Interviewer: The starting design is a 91-residue minibinder against a glutaredoxin family protein from Oscillospiraceae.

The target is: MAEREAPVLAGTAPVRIYMMPGCSYCRSVKEFLRQGGISYEEINLAEDKAGQAFMESRGYTGLPVTVIGAEEIVGYNMPRIKAALGLSGANEVK

The binder is: PSNRRVEIEASSAKELVRELRRKLPDIEDLRIRRDEEDGKVYYILFLRLKNPLADGALRLKGKGMDIKFFFDEDGNPLILIKNAPDELEVQ

Folding the sequences together gives this model.
């Protein structure tokens, strides 16, 4: 039986970011993910009706919303984003 | 800290901008982005407020146009306008 690659918290959890064009904090989260080599799906709320419905169903009005596995992180909350990616406690220079 | 509640019902994009300025006198900056999706124009308004709005303090309703809004982490609204019957001038 061919093994699926076993999920690792940081390496295989799907990551989605709900954003709008021109949102500075949205850009900051995307840049962090990109620099970390983390694949993510970008949901542009100006265009994506399903994304709008998701936000509405959760009552989320803050941006960005970063979904990592089961974690739904509202706003620019890098400690929670890092923890959800399994990066809590990594050495970070400022 | 603001305990204000702002409710606006507007039937045009110009009316919405006018009402936002009237009901939020602490707007320090209002910028307008014009974009297109599938040949249809939409606008995103970026407001910078001196006093951030509390959760649930803003209610916007379009009559004959679609309005959605979100907030950045500083409590500043980002307002999406689709299917407006008029056009906004962009700086």
């Amino acid at each position: 039986m061919a093994e699926r690659e076993a999920p690792v918290l940081a390496g295989t959890a799907p990551v989605r970011i709900y954003m709008m064009p021109g949102c500075s904090y949205c850009r900051s989260v995307k840049e962090f993910l990109r620099q970390g080599g983390i694949s993510y799906e970008e949901i542009n709320l100006a265009e994506d009706k399903a994304g709008q419905a998701f936000m509405e169903s959760r009552g989320y009005t803050g941006l960005p919303v970063t979904v990592i596995g089961a974690e739904e992180i509202v706003g620019y909350n890098m400690p929670r984003i890092k923890a959800a990616l399994g990066l809590s406690g990594a050495n970070e220079v400022k | 800290p603001s305990n204000r509640r702002v409710e606006i019902e507007a039937s045009s994009a110009k009316e919405l901008v006018r009402e936002l300025r009237r009901k939020l006198p602490d707007i320090e900056d209002l910028r307008i982005r014009r974009d297109e999706e599938d040949g249809k124009v939409y606008y995103i308004l970026f407001l910078r407020l001196k006093n951030p709005l509390a959760d649930g303090a803003l209610r916007l309703k379009g009559k004959g146009m679609d309005i959605k809004f979100f907030f950045d982490e500083d409590g500043n609204p980002l307002i999406l306008i689709k299917n407006a019957p008029d056009e906004l001038e962009v700086q």

How does it sit?

Designer: Its strands lie against target loops and nearby helices. Binder Phe70 nestles among target Met20, Leu45, Met55, Thr61 and Leu63, while the binder loop just beyond meets target Tyr25 and Tyr76. All structures and binding changes here are computed, not measured.

Interviewer: Is Ile44Lys/Phe70Val predicted to bind more tightly or more loosely than the start, our reference?

Designer: Far more loosely. Binder Ile44 lies against target Met20 and Pro21, and binder Phe70 fills its largely hydrophobic patch. The variant cannot be placed reliably. Putting a charge on a nonpolar surface and removing the ring could each contribute.

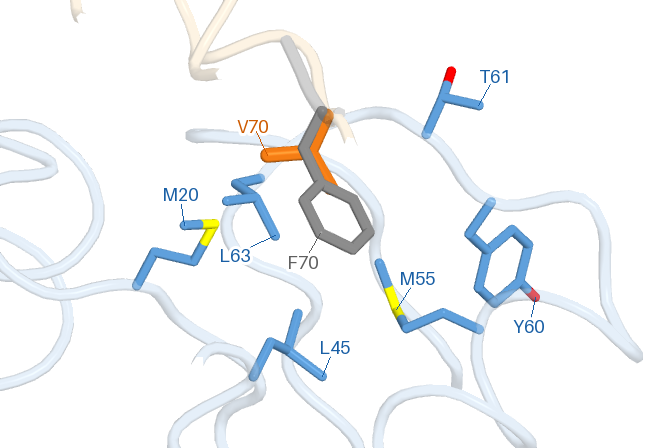
Phe70Val is overlaid on the earlier pose, old side chain gray and new orange, with target residues including Met20, Met55 and Leu63 in blue. Only one of the repeated predictions is pictured each time, with dashes for its possible hydrogen bonds; the text counts only contacts that most of the models share.

Interviewer: Hypothetically, would Arg33Lys leave this binder worse at holding the target, or better?

Designer: Much worse, in the prediction. Binder Arg33 rests on target Pro21, and with lysine the pose is uncertain. Positive charge alone seems insufficient here, though that contact hardly explains so large a loss.

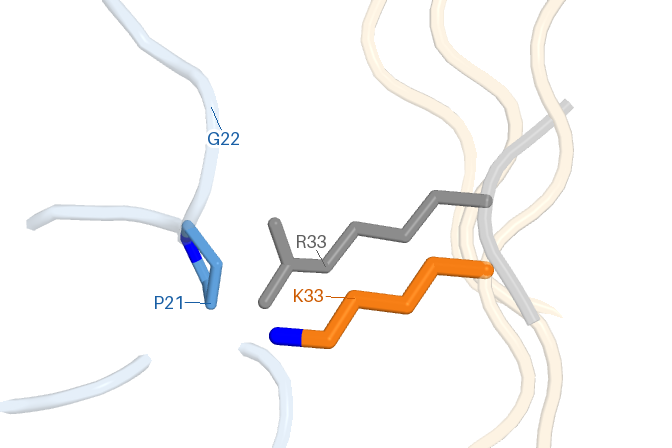
Arg33Lys is shown with target Pro21 and Gly22.

Interviewer: True or false: Ile44Val/Asp74Val would favor binding.

Designer: False; it is predicted to disfavor it. Valine shortens the side chain facing target Met20 and Pro21, and at binder position 74 it cannot reproduce aspartate's hydrogen bond to target Tyr25. Either could matter, but the new contacts are unresolved.

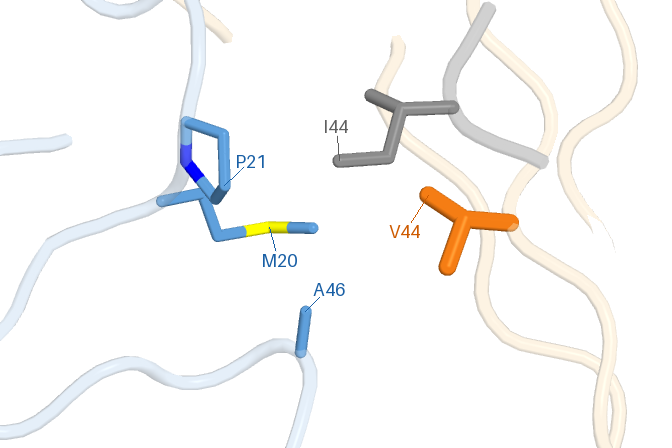
Ile44Val appears beside target Met20, Pro21 and Ala46.

Interviewer: Claim: Tyr42Trp/Glu73Gly is a better predicted binder. Agree or disagree?

Designer: Disagree; it is predicted to bind worse. Binder Tyr42 touches target Ala46, while binder Glu73 lies against target Tyr25 and Tyr76 and bonds to the latter's backbone. No dependable arrangement emerges for the variant, so a crowded ring or a floppier loop is only a guess.

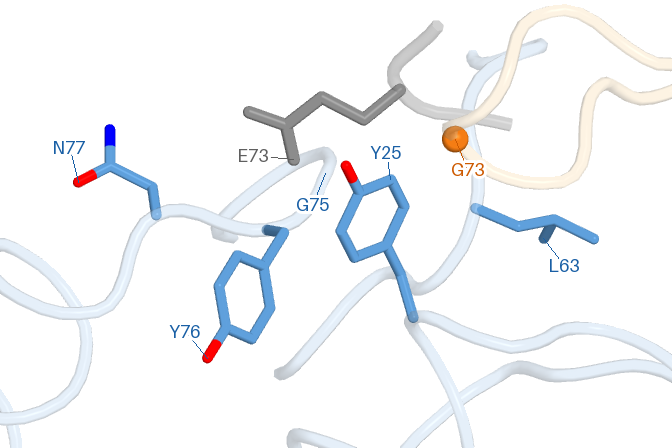
Glu73Gly is shown near target Tyr25, Leu63 and Tyr76.

Interviewer: Would Lys68Arg/Phe71Arg be expected to raise or lower binding?

Designer: Raise it greatly, by prediction, and this becomes the reference. Binder Lys68 only grazes the target helix at Gln52 and Glu56, whereas Arg68 hydrogen-bonds to Gln52 and forms a salt bridge with Glu56. Binder position 71 keeps its backbone bonds to target Thr61 and Leu63. Arginine's reach and broad charged tip at 68 offer a plausible explanation, but the swaps come together.

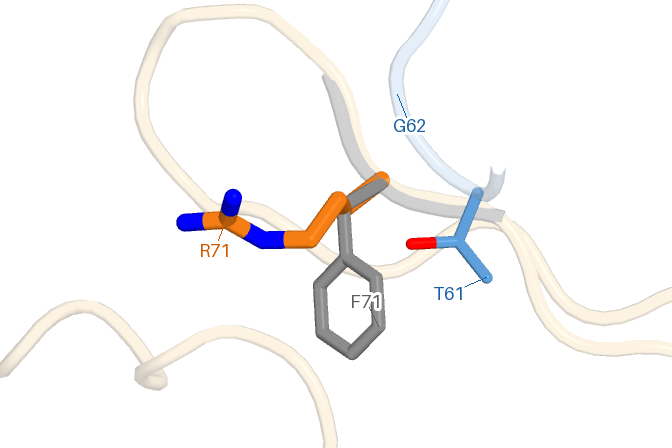
Phe71Arg appears with target Thr61 and Gly62.

Interviewer: Does Glu37Asp/Arg71Ser come out tighter or looser?

Designer: Far looser, as modelled. Binder Glu37 sits against the like-charged target Glu47, and aspartate retains that charge. Binder Arg71 bonds through its backbone, which serine could also do. With no trustworthy placement, the contacts leave this loss unexplained.

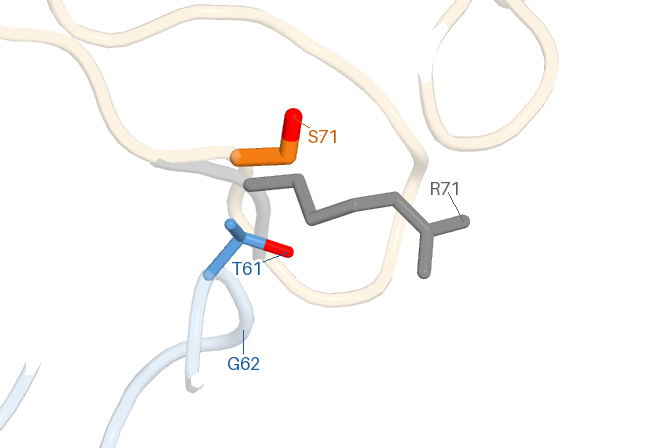
Arg71Ser is shown with target Thr61 and Gly62.

Interviewer: Would Tyr42Lys/Asp55Tyr make the binder worse or better?

Designer: Much worse, the prediction says. In this reference, binder Tyr42 contacts target Ala46 and Glu47 and hydrogen-bonds to Glu47, while binder Asp55 just brushes target Thr61. The variant's contacts are uncertain. Lysine would complement Glu47's charge, but losing the ring, or adding bulk at 55, may outweigh that.

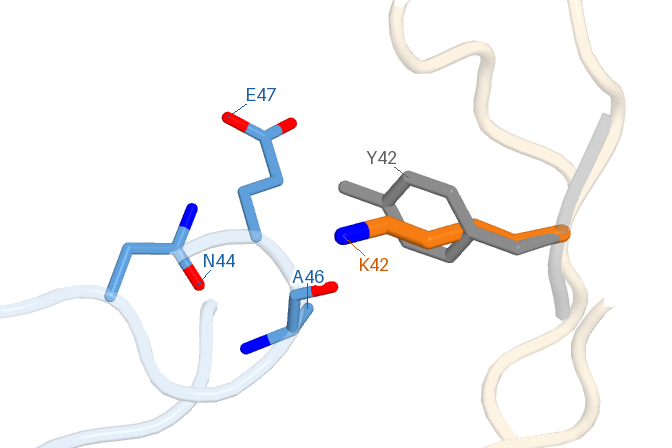
Tyr42Lys is overlaid on the earlier pose beside target Asn44, Ala46 and Glu47.

Interviewer: True or false: Arg33Glu/Asp55Phe would favor binding.

Designer: False; predicted binding falls sharply. One swap reverses the charge beside target Pro21, and the other puts a hydrophobic ring in the binder loop near target Thr61. No clear binding mode remains, and neither swap can be singled out.

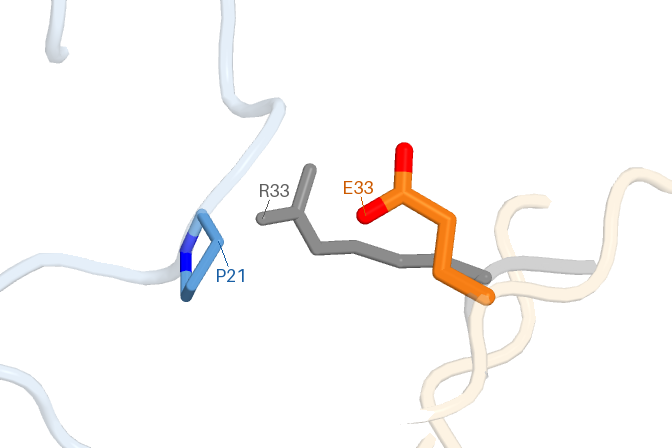
Arg33Glu appears beside target Pro21.

Interviewer: Suppose I claim Phe46Gln/Asp55Gln improves predicted binding. Do you agree?

Designer: I disagree; it is computed to bind far worse. Binder Phe46 covers target Gly22, whose lack of a side chain lets a ring approach the backbone. Flexible, polar glutamine may suit that surface poorly, though binder position 55 changes too and the new geometry is unreliable.

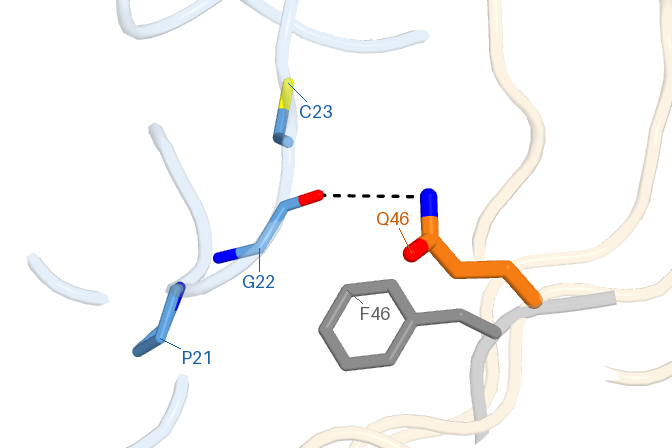
Phe46Gln is shown with target Pro21, Gly22 and Cys23.

Interviewer: Should Phe46Pro/Arg68Tyr raise or lower binding?

Designer: It is expected to lower it steeply. Proline removes the aromatic ring over target Gly22 and tends to disrupt strands, while tyrosine cannot keep the salt bridge to target Glu56. Both are plausible costs, but there is no firm pose to inspect.

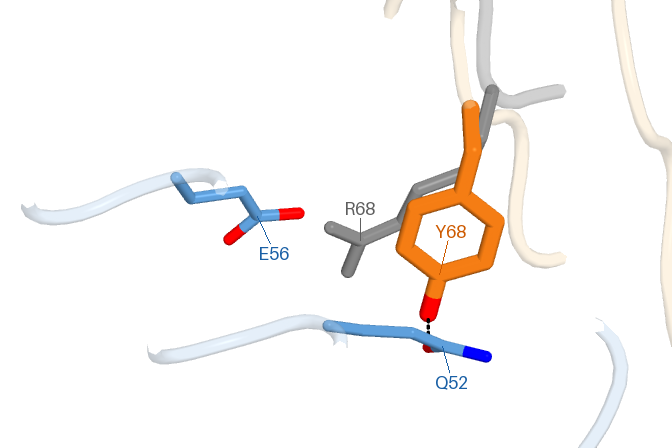
Arg68Tyr appears with target Gln52 and Glu56.

Interviewer: Is Glu73Ser alone tighter or looser?

Designer: Far tighter in the prediction, making it the reference. Binder Ser73 preserves the contact with target Tyr25 and the bond to target Tyr76's backbone, and adds a hydrogen bond to the backbone of target Leu63. Binder Asp72 loses touch with Tyr25. A short hydroxyl side chain probably fits these backbone groups better than a long, charged one.

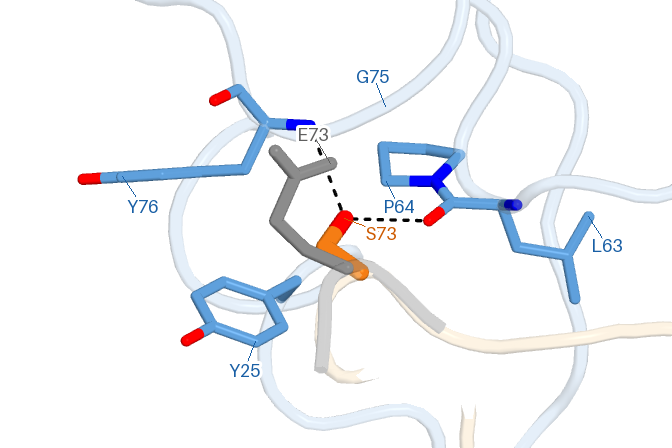
Glu73Ser is shown among target Tyr25, Leu63, Pro64, Gly75 and Tyr76.

Interviewer: Would Glu37Lys/Arg68Tyr be better or worse?

Designer: Neither; predicted binding is about equal, so the reference stays. Binder Lys37 still touches target Glu47, now without the like-charge pairing. Binder Tyr68 leans on target Gln52 but loses the hydrogen bond to it and the salt bridge with Glu56. A gain and a loss may be cancelling.

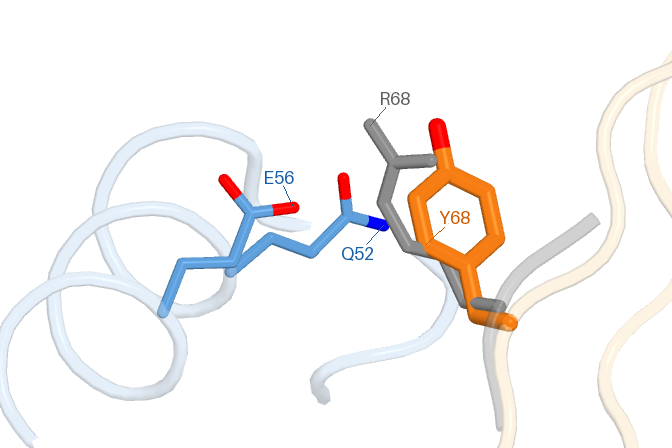
Arg68Tyr is shown beside target Gln52 and Glu56.

Interviewer: True or false: Tyr42Arg/Lys82Phe would favor binding.

Designer: False; it strongly disfavors modelled binding. Binder Tyr42 bonds to target Glu47, and binder Lys82 to the backbone of target Ala46. How the variant docks is unclear, but both swaps alter the grip on one target loop, and phenylalanine's side chain cannot replace lysine's hydrogen bond.

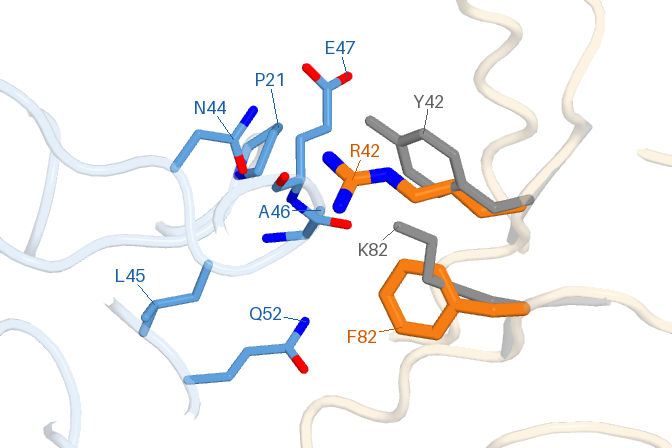
Tyr42Arg/Lys82Phe is overlaid on the earlier pose near target residues including Asn44, Ala46 and Glu47.

Interviewer: Claim: Glu37Lys/Phe69Val beats the reference. Agree or disagree?

Designer: Agree; it is predicted to bind better and becomes the reference. Binder Lys37 again replaces a negative charge beside target Glu47. Binder Phe69 rests against target Thr61, which Val69 scarcely reaches. Relief of repulsion fits both trials of Glu37Lys, although neither isolates it.

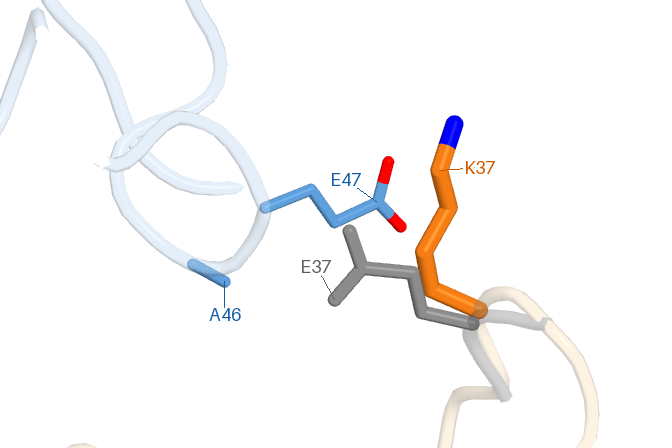
Glu37Lys appears with target Ala46 and Glu47.

Interviewer: Would Tyr42Arg by itself raise or lower binding?

Designer: Lower it greatly, by prediction. Binder Arg42 still touches target Glu47 but hydrogen-bonds to Ala46's backbone instead, and binder Lys82 loses its own bond there. Binder Lys37 gains a salt bridge with Glu47, yet that does not rescue the variant. Tyrosine's ring and hydroxyl seem to suit this loop better than another positive charge.

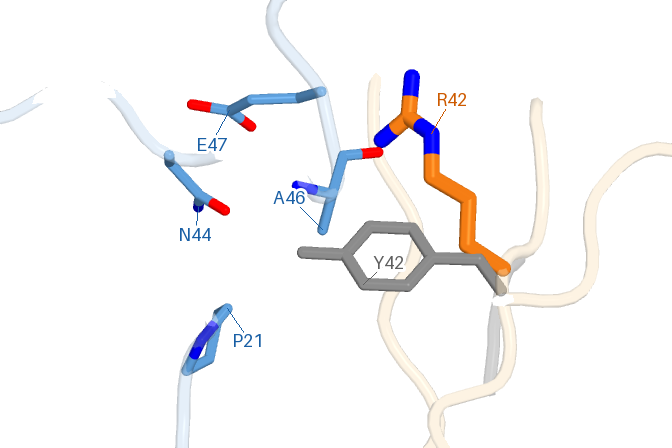
Tyr42Arg is shown with target Pro21, Asn44, Ala46 and Glu47.

Interviewer: Is Arg33Phe/Arg71Asn tighter or looser?

Designer: Looser, as computed. Binder position 33 trades target Pro21 for Gly22, which binder Leu78 now also touches and binder Phe46 no longer does. Binder Asn71 retains the backbone pairing, but binder Asp55 loses a hydrogen bond it makes to target Thr61 in the reference. That reshuffling may be the cost, with either swap responsible.

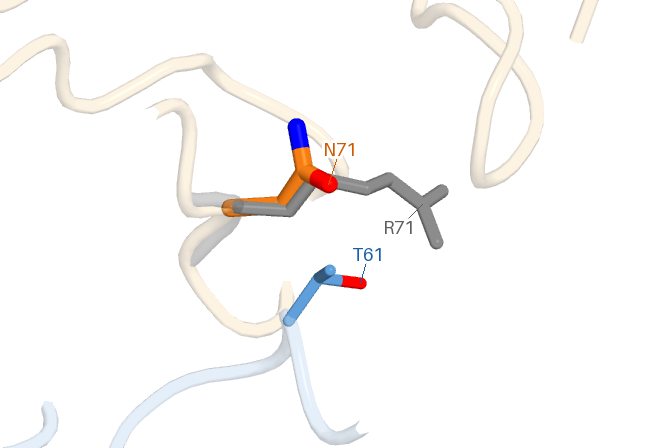
Arg71Asn appears beside target Thr61.

Interviewer: Which design is best overall?

Designer: The one carrying Glu37Lys/Lys68Arg/Phe69Val/Phe71Arg/Glu73Ser. It is predicted to bind far better than the start, with a confidently modelled interface.

Its sequence is: PSNRRVEIEASSAKELVRELRRKLPDIEDLRIRRDEKDGKVYYILFLRLKNPLADGALRLKGKGMDIRVFRDSDGNPLILIKNAPDELEVQ

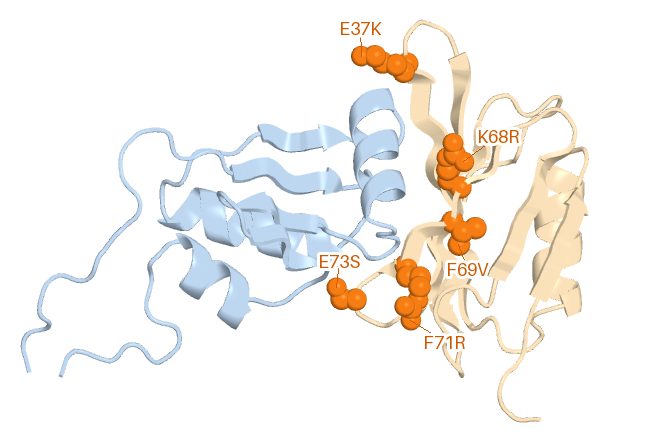
The whole final complex shows the target in pale blue and the binder in pale orange, with side chains that differ from the start as orange spheres.

Interviewer: What does this target want from a binder?

Designer: The predictions favor a hydrophobic center with well-fitted polar edges. Binder Phe70, Ile44, Phe46, Leu78 and Leu80 cover the surface around target Met20, while binder position 71 pairs backbone to backbone with target Thr61 and Leu63. Single swaps give the clearest preferences on the binder: a small serine over glutamate at 73, tyrosine over arginine at 42, and arginine over lysine at 33. Paired swaps suggest arginine at 68 for target Gln52 and Glu56, and lysine at 37 beside target Glu47.

With less certainty about individual swaps, the predictions argue against shrinking the central hydrophobic side chains or making them polar, putting proline at strand position 46, or giving up the hydrogen bonds of binder Asp74 and Lys82.